# Edits to a minibinder against a DUF3558 domain-containing protein

The starting design is a 72-residue helical minibinder that lays its fourth helix across the strands and neighbouring loops of its target, a DUF3558 domain-containing protein from Pseudonocardiaceae. None of these binders has been made or assayed; all structures and binding effects are computed.

Target sequence, possibly a single domain: MTALALAPAVSACANPIKGDPIPAAGFYGSDPQPPTAPRTSEPQVPQPRRVDGIDPCTLFTPEEFARVGGAVGPPRPGTPLPSTCSYALGGGPEDAVGAGFHLPYAEVVKRQPQGAPVAVDGHSTWLYCELVDVHQTCTASTAVSQDRTLLTLLSKQGATAADTADQLFALTTSALRRLPPA

Starting design: MPDLTEDEYFRLFFEFFEAQDSGSGRLSPRLRRYLASLSPPEQRAFMRRLRREAREAAPFRPLPRHIRDLVA

Predicted complex (target, then binder):
Amino acid sequence: MTALALAPAVSACANPIKGDPIPAAGFYGSDPQPPTAPRTSEPQVPQPRRVDGIDPCTLFTPEEFARVGGAVGPPRPGTPLPSTCSYALGGGPEDAVGAGFHLPYAEVVKRQPQGAPVAVDGHSTWLYCELVDVHQTCTASTAVSQDRTLLTLLSKQGATAADTADQLFALTTSALRRLPPA
Amino acid sequence: MPDLTEDEYFRLFFEFFEAQDSGSGRLSPRLRRYLASLSPPEQRAFMRRLRREAREAAPFRPLPRHIRDLVA
Repeated sequence: MTALALAPAVSACANPIKGDPIPAAGFYGSDPQPPTAPRTSEPQVPQPRRVDGIDPCTLFTPEEFARVGGAVGPPRPGTPLPSTCSYALGGGPEDAVGAGFHLPYAEVVKRQPQGAPVAVDGHSTWLYCELVDVHQTCTASTAVSQDRTLLTLLSKQGATAADTADQLFALTTSALRRLPPA
Repeated sequence: MPDLTEDEYFRLFFEFFEAQDSGSGRLSPRLRRYLASLSPPEQRAFMRRLRREAREAAPFRPLPRHIRDLVA
């Protein structure tokens, strides 16, 4: 009487849904769509900024560090990328904040397809957050010209993506406004 | 003897740091090739530099891992 239950129920067991790990960032990372390949879209850059000759270690102020846990120790230029500067934060081991200049916006979008578009003072910004072990780590790549981004980074132990991104946007806005006009 | 540009050095350092962070400990093929171009004293000096800089970068460990796809 129960022979049918064997085959059909077993075929439903092709359940491959491994409890994969995205739940922590899943809601925030469920932005409307992954980016499609851009055609001709260029980033929005309402106020182009000059970045040549700007020392990345000057992009944040001590008051801004205090809002994210306070800087401990000296700035470390060239971390995590050559044209960046980072500071260890006092909120926990391996907590850090950084800023600098990097790839064109379109290239960042191609390399970080899991990120999402946002805006900082109308400038196209690519936000990407992920958990790196126990650290919520976010980058924002804000277009300051057609070929350069202001890259800002914040990593905090045990933080949510939403909280980390909110703090990073405040830092990014301040750093962007500090850059001279092109 | 071969001089490295800043970008070339950074790439070797980054691969070294990432391998240390992941626990593999393996030297990347690119790093092994570069070391093979050096004399033994130069190899030791270069590795001391890499290890020193990796210790200094360790407090920032989540950042390099997060931006690895942005490395030139």

In binder helix 4, Leu63 and Ile67 meet the nonpolar surface around target Pro80, His66 hydrogen-bonds to the target's strands, and Arg61 and Arg65 pair with target Glu94 and Asp133. Binder Phe60, in the preceding loop, and Phe10, in helix 1, widen the interface, while the C-terminal backbone meets target Arg111.

## p.Glu56Asp + p.Pro62His

This pair is predicted to weaken binding to the target. In helix 3, the shorter Asp56 keeps the salt bridge to target Arg76. In helix 4, His62 keeps proline's neighbours and adds a hydrogen bond to target His135. These contacts do not explain the decline, although proline's rigidity may help near the start of the helix.

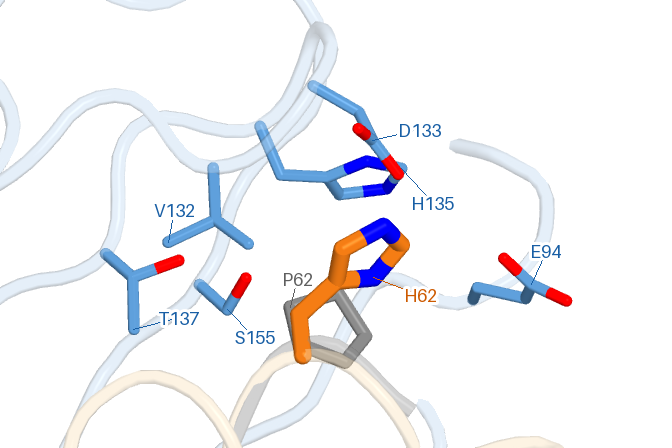
Binder edit p.Pro62His, with the old side chain in gray, the new one in orange, and target residues including Glu94, Val132 and His135 in blue. Each close-up shows one of several predicted models, with close polar atoms joined by dashes; only those that persist from model to model count as bonds in the text.

## p.Ala72Val

With p.Ala72Val, the binder is expected to hold the target far less firmly. The terminal alanine only grazes target Arg111, and the valine variant cannot be placed reliably, so the cause is unclear.

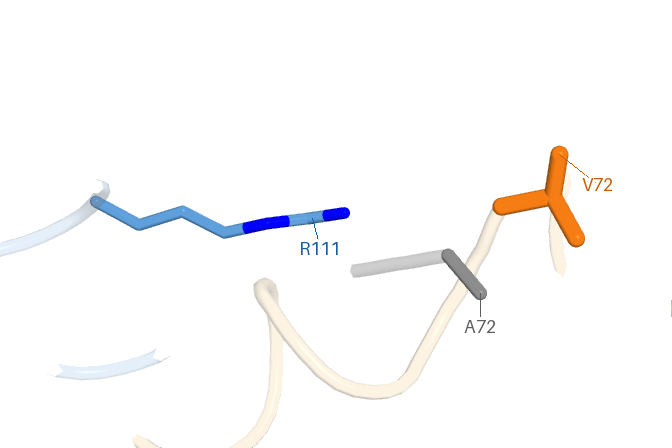
Binder edit p.Ala72Val beside target Arg111, overlaid on the earlier design's pose.

## p.His66Gln + p.Asp69Ser

Introducing these helix 4 edits greatly decreases predicted affinity. Gln66 still bonds to the backbone of target Tyr128 and reaches that of Thr137, but loses histidine's hydrogen bonds to target Glu130 and Thr139. Ser69 trades contact with target Arg111 for a hydrogen bond to Gln112. The histidine ring, able to both donate and accept hydrogen bonds, may suit this polar site better, but either edit could be responsible.

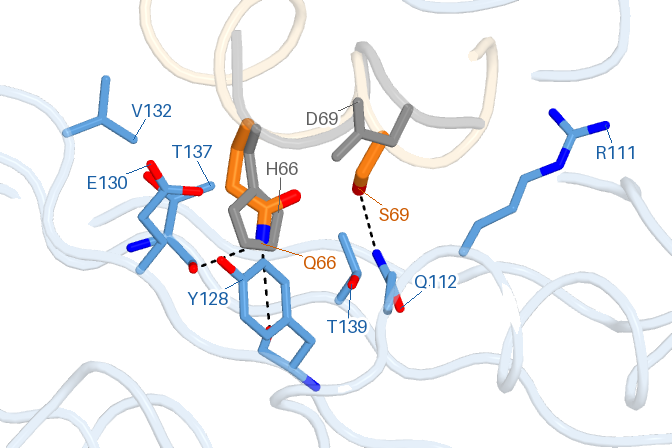
Binder edits p.His66Gln + p.Asp69Ser with target residues including Arg111, Gln112, Tyr128, Glu130 and Thr139.

## p.Val71Ile

This edit sharply weakens modelled binding. Val71, in the binder's tail, hydrogen-bonds to target Arg111 through its backbone, as isoleucine could in principle. The variant has no dependable bound structure to show why an extra carbon matters here.

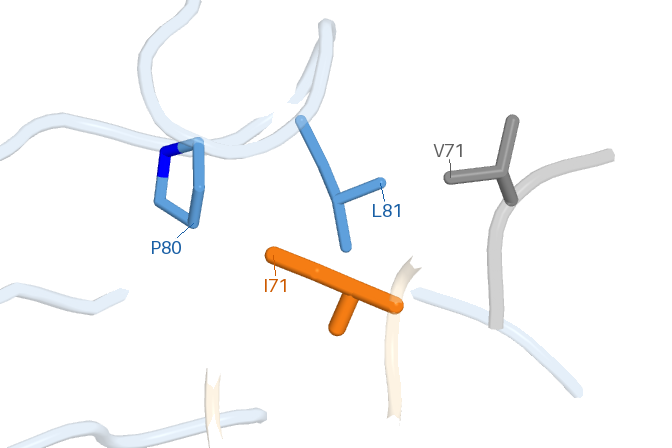
Binder edit p.Val71Ile, superimposed on the earlier design's pose, with target Pro80 and Leu81.

## p.Ala58Gln + p.Leu63Phe

With this pair, the binder is predicted to hold the target more firmly, and it replaces the starting design as the best so far. Binder position 58, in helix 3, only brushes target Glu94 before and after. Phe63 keeps leucine's contacts with target Pro80, Ala96 and Leu153 and extends to Val97, Thr137, Leu154 and Ser155. The broad ring plausibly covers the strands more fully, although the edits are not tested separately.

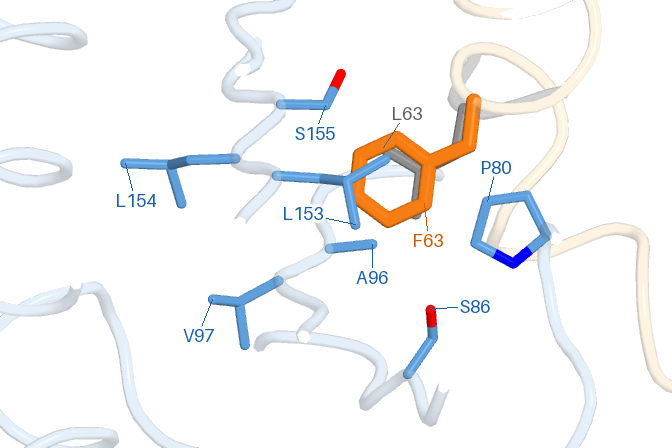
Binder edit p.Leu63Phe among target residues including Pro80, Ala96, Val97 and Leu153.

## p.Phe10Trp + p.Phe63Met

Introducing these edits greatly lowers computed affinity relative to the new best design. Binder Phe10 rests on target Pro80, Leu81 and Pro82, and binder Phe63 on the strands, whereas the variant's placement is uncertain. Tryptophan may crowd the loop, or flexible methionine may replace the ring poorly.

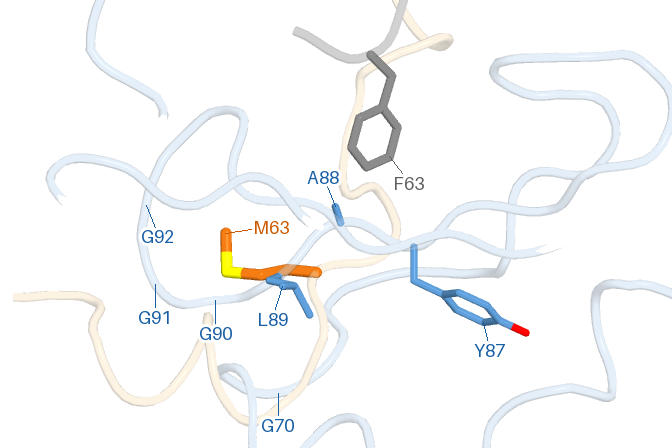
Binder edit p.Phe63Met, overlaid on the earlier design's pose, with target residues including Tyr87, Ala88 and Leu89.

## p.Ile67His

This edit is predicted to weaken binding severely. Binder Ile67 lies against target Pro80 and Leu81, and no trustworthy pose emerges with histidine. A polar ring may be a poor partner for these nonpolar side chains.

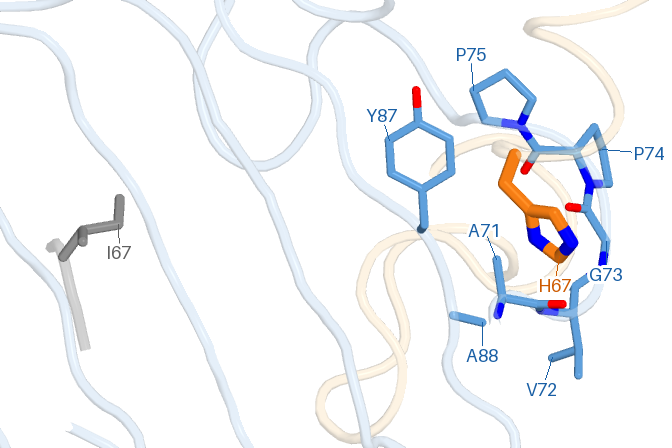
Binder edit p.Ile67His, superimposed on the earlier design's pose, with target residues including Val72, Pro74 and Tyr87.

## p.Phe10Ile

With p.Phe10Ile, the modelled binder holds the target more firmly, and the edit is carried forward. Ile10 touches only Pro82 of the target loop, but binder Glu6 now also reaches that proline, and binder Phe14 meets target Leu81. The smaller side chain may let helix 1 settle so that its neighbours share the contact.

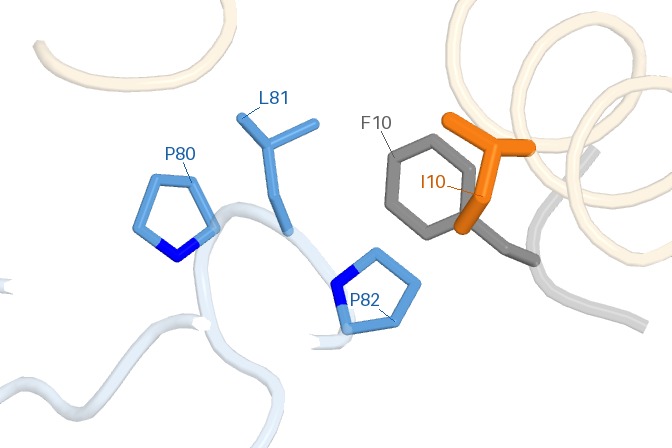
Binder edit p.Phe10Ile beside target Pro80, Leu81 and Pro82.

## p.Ile10His

Introducing p.Ile10His greatly decreases expected affinity. Histidine touches target Pro82, as isoleucine does, while the backbone hydrogen bond of binder Leu70 moves from target Arg111 to His102. These modest shifts do not account for so large a loss.

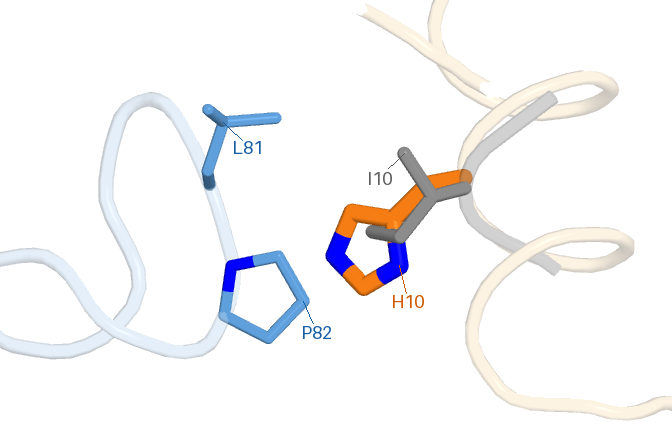
Binder edit p.Ile10His beside target Leu81 and Pro82.

## p.Asp7Asn + p.Ile10His

This pair greatly weakens predicted binding, so Ile10 stays. In helix 1, Asp7 has no lasting target contact, and Asn7 merely skims target Pro82. His10 now touches target Leu81 as well as Pro82 and hydrogen-bonds to the Pro80 backbone, while the binder's tail rearranges its bonds to target Arg111. The new histidine bond appears insufficient to make this design favorable.

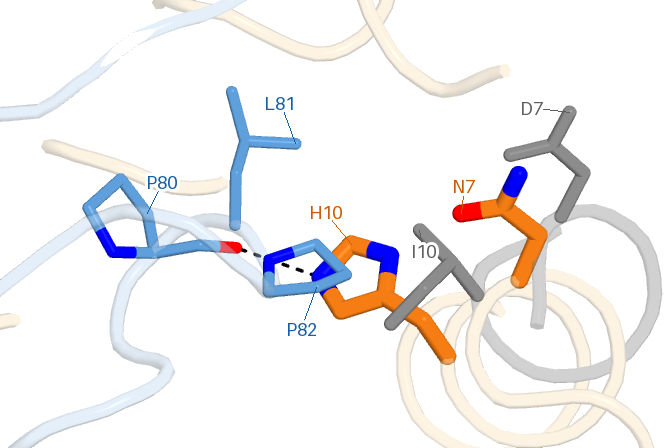
Binder edits p.Asp7Asn + p.Ile10His with target Pro80, Leu81 and Pro82.

## p.Ile10His + p.Pro64Leu

With these edits, the binder is computed to hold the target more firmly, and both enter the best design so far. His10 again bonds to the backbone of target Pro80. In helix 4, Leu64 rests against that same proline, which binder Pro64 scarcely reaches. Because p.Ile10His alone fares much worse, the recovery points to Leu64, perhaps through added nonpolar contact or a less constrained helix backbone. Whether Leu64 would do as well with Ile10 is untested.

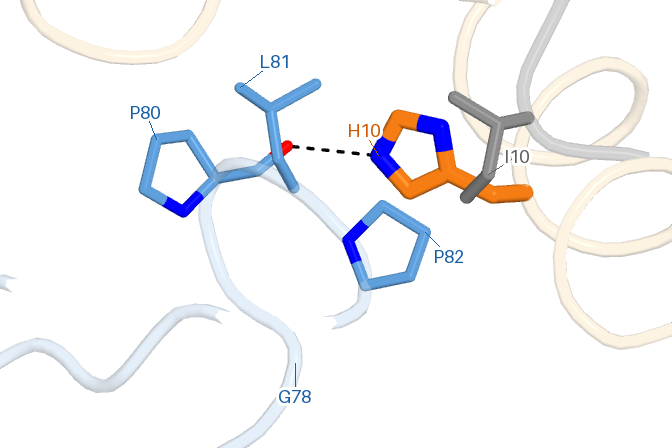
Binder edit p.Ile10His with target Gly78, Pro80, Leu81 and Pro82.

## p.Phe14Tyr + p.Glu53Asp

Introducing this pair leaves predicted affinity about the same, and neither edit is kept. Binder position 14 has no persistent target contact with either ring. In helix 3, Asp53 replaces a backbone hydrogen bond to target Arg76 with a salt bridge, and binder Arg68 pairs with target Glu130. Such charge pairs may gain little because water competes for them.

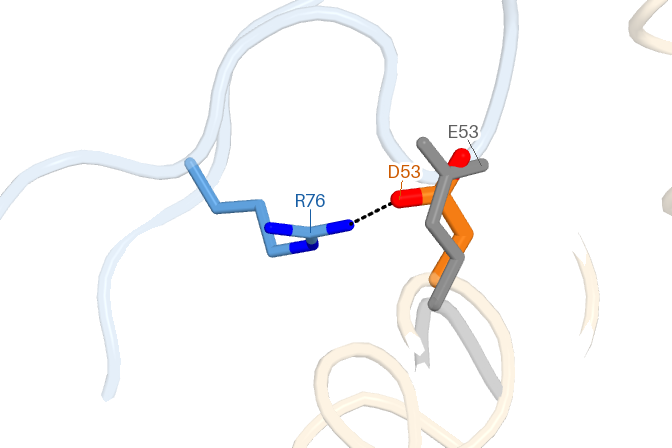
Binder edit p.Glu53Asp beside target Arg76.

## p.Phe60Asp + p.Ile67Tyr

These edits are expected to weaken binding greatly. Asp60 forms a salt bridge with target Arg76 and hydrogen bonds with Thr79 and Ser86, but gives up the ring's contacts with Tyr87, Ala88 and Ala96. Binder Glu53 and Glu56 also lose their bonds to that arginine. Tyr67 keeps target Leu81 but leaves Pro80 for His102, Thr139 and Leu151. The new contacts probably fail to repay lost nonpolar packing, though the edits' effects cannot be separated.

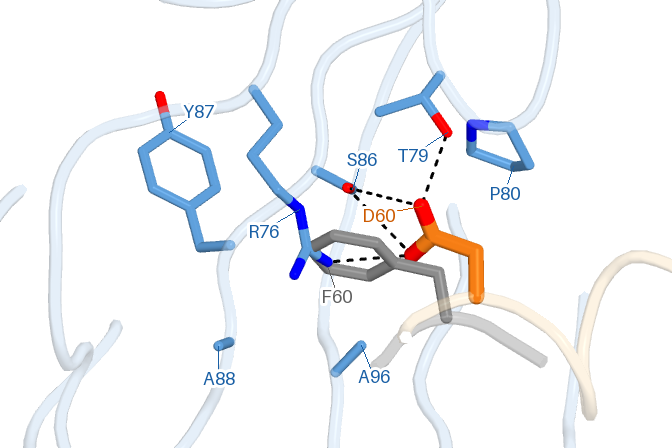
Binder edit p.Phe60Asp among target residues including Arg76, Thr79, Ser86 and Tyr87.

## p.Phe63Leu + p.Val71Ile

With this pair, the binder is predicted to hold the target about as firmly, and the best design so far stands. Leu63 covers less of the strands, losing target Ser86, Val97, Thr137 and Leu154, while Ile71 keeps the backbone bond to target Arg111. Given the earlier results at both positions, the effect of these side chains seems to depend on the surrounding sequence.

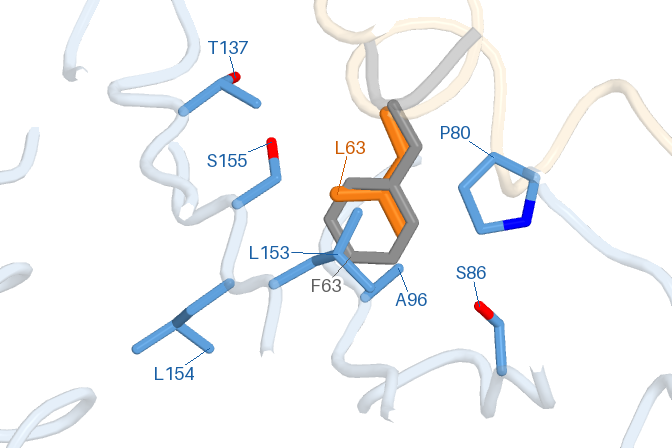
Binder edit p.Phe63Leu among target residues including Pro80, Ala96, Leu153 and Ser155.

## p.Asp69Gly

Introducing p.Asp69Gly leaves computed affinity essentially unchanged, and Asp69 is retained. Glycine no longer leans on target Arg111 but preserves the backbone hydrogen bond to it, suggesting that the acidic side chain adds little.

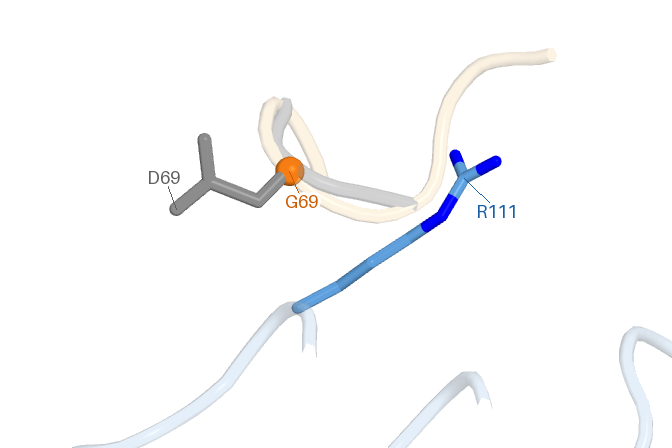
Binder edit p.Asp69Gly beside target Arg111.

## The resulting design and the target's preferences

The best design overall carries p.Phe10His + p.Ala58Gln + p.Leu63Phe + p.Pro64Leu. It is predicted to bind far better than the starting design, with a confidently modelled interface.

Final design: MPDLTEDEYHRLFFEFFEAQDSGSGRLSPRLRRYLASLSPPEQRAFMRRLRREAREAQPFRPFLRHIRDLVA

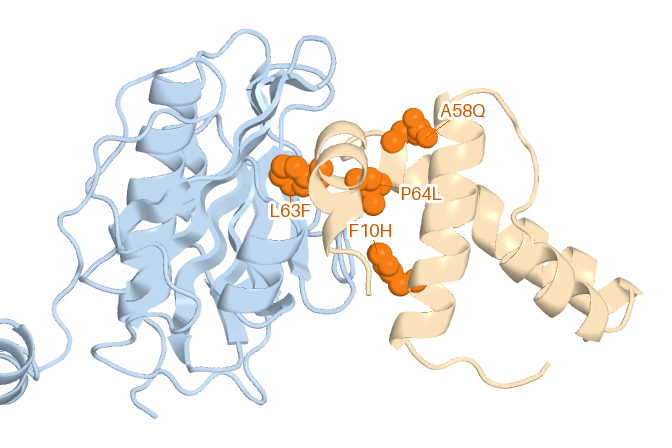
The whole final complex, with the target in pale blue, the binder in pale orange, and side chains that differ from the start as orange spheres.

The predictions favor nonpolar side chains at binder positions 60, 63, 64 and 67, covering the target's Pro80 loop and adjacent strands: phenylalanine at 60, phenylalanine or in some contexts leucine at 63, leucine at 64 and isoleucine at 67. At binder position 10, isoleucine improves on phenylalanine, while histidine is favored only alongside Leu64.

Around this core, favored designs keep binder His66 bonded to target Tyr128, Glu130 and Thr139, and binder Leu70 against target Leu103 and Val108. They also retain arginines facing target Glu94 and Asp133, an acid facing target Arg76, and backbone bonds to target Arg111. The predictions argue against histidine at binder position 67 and valine at 72, and advise caution with isoleucine at 71. Less certainly, since the evidence comes from paired edits, they disfavor a charge at position 60 and replacement of Pro62 or His66, even where new hydrogen bonds appear.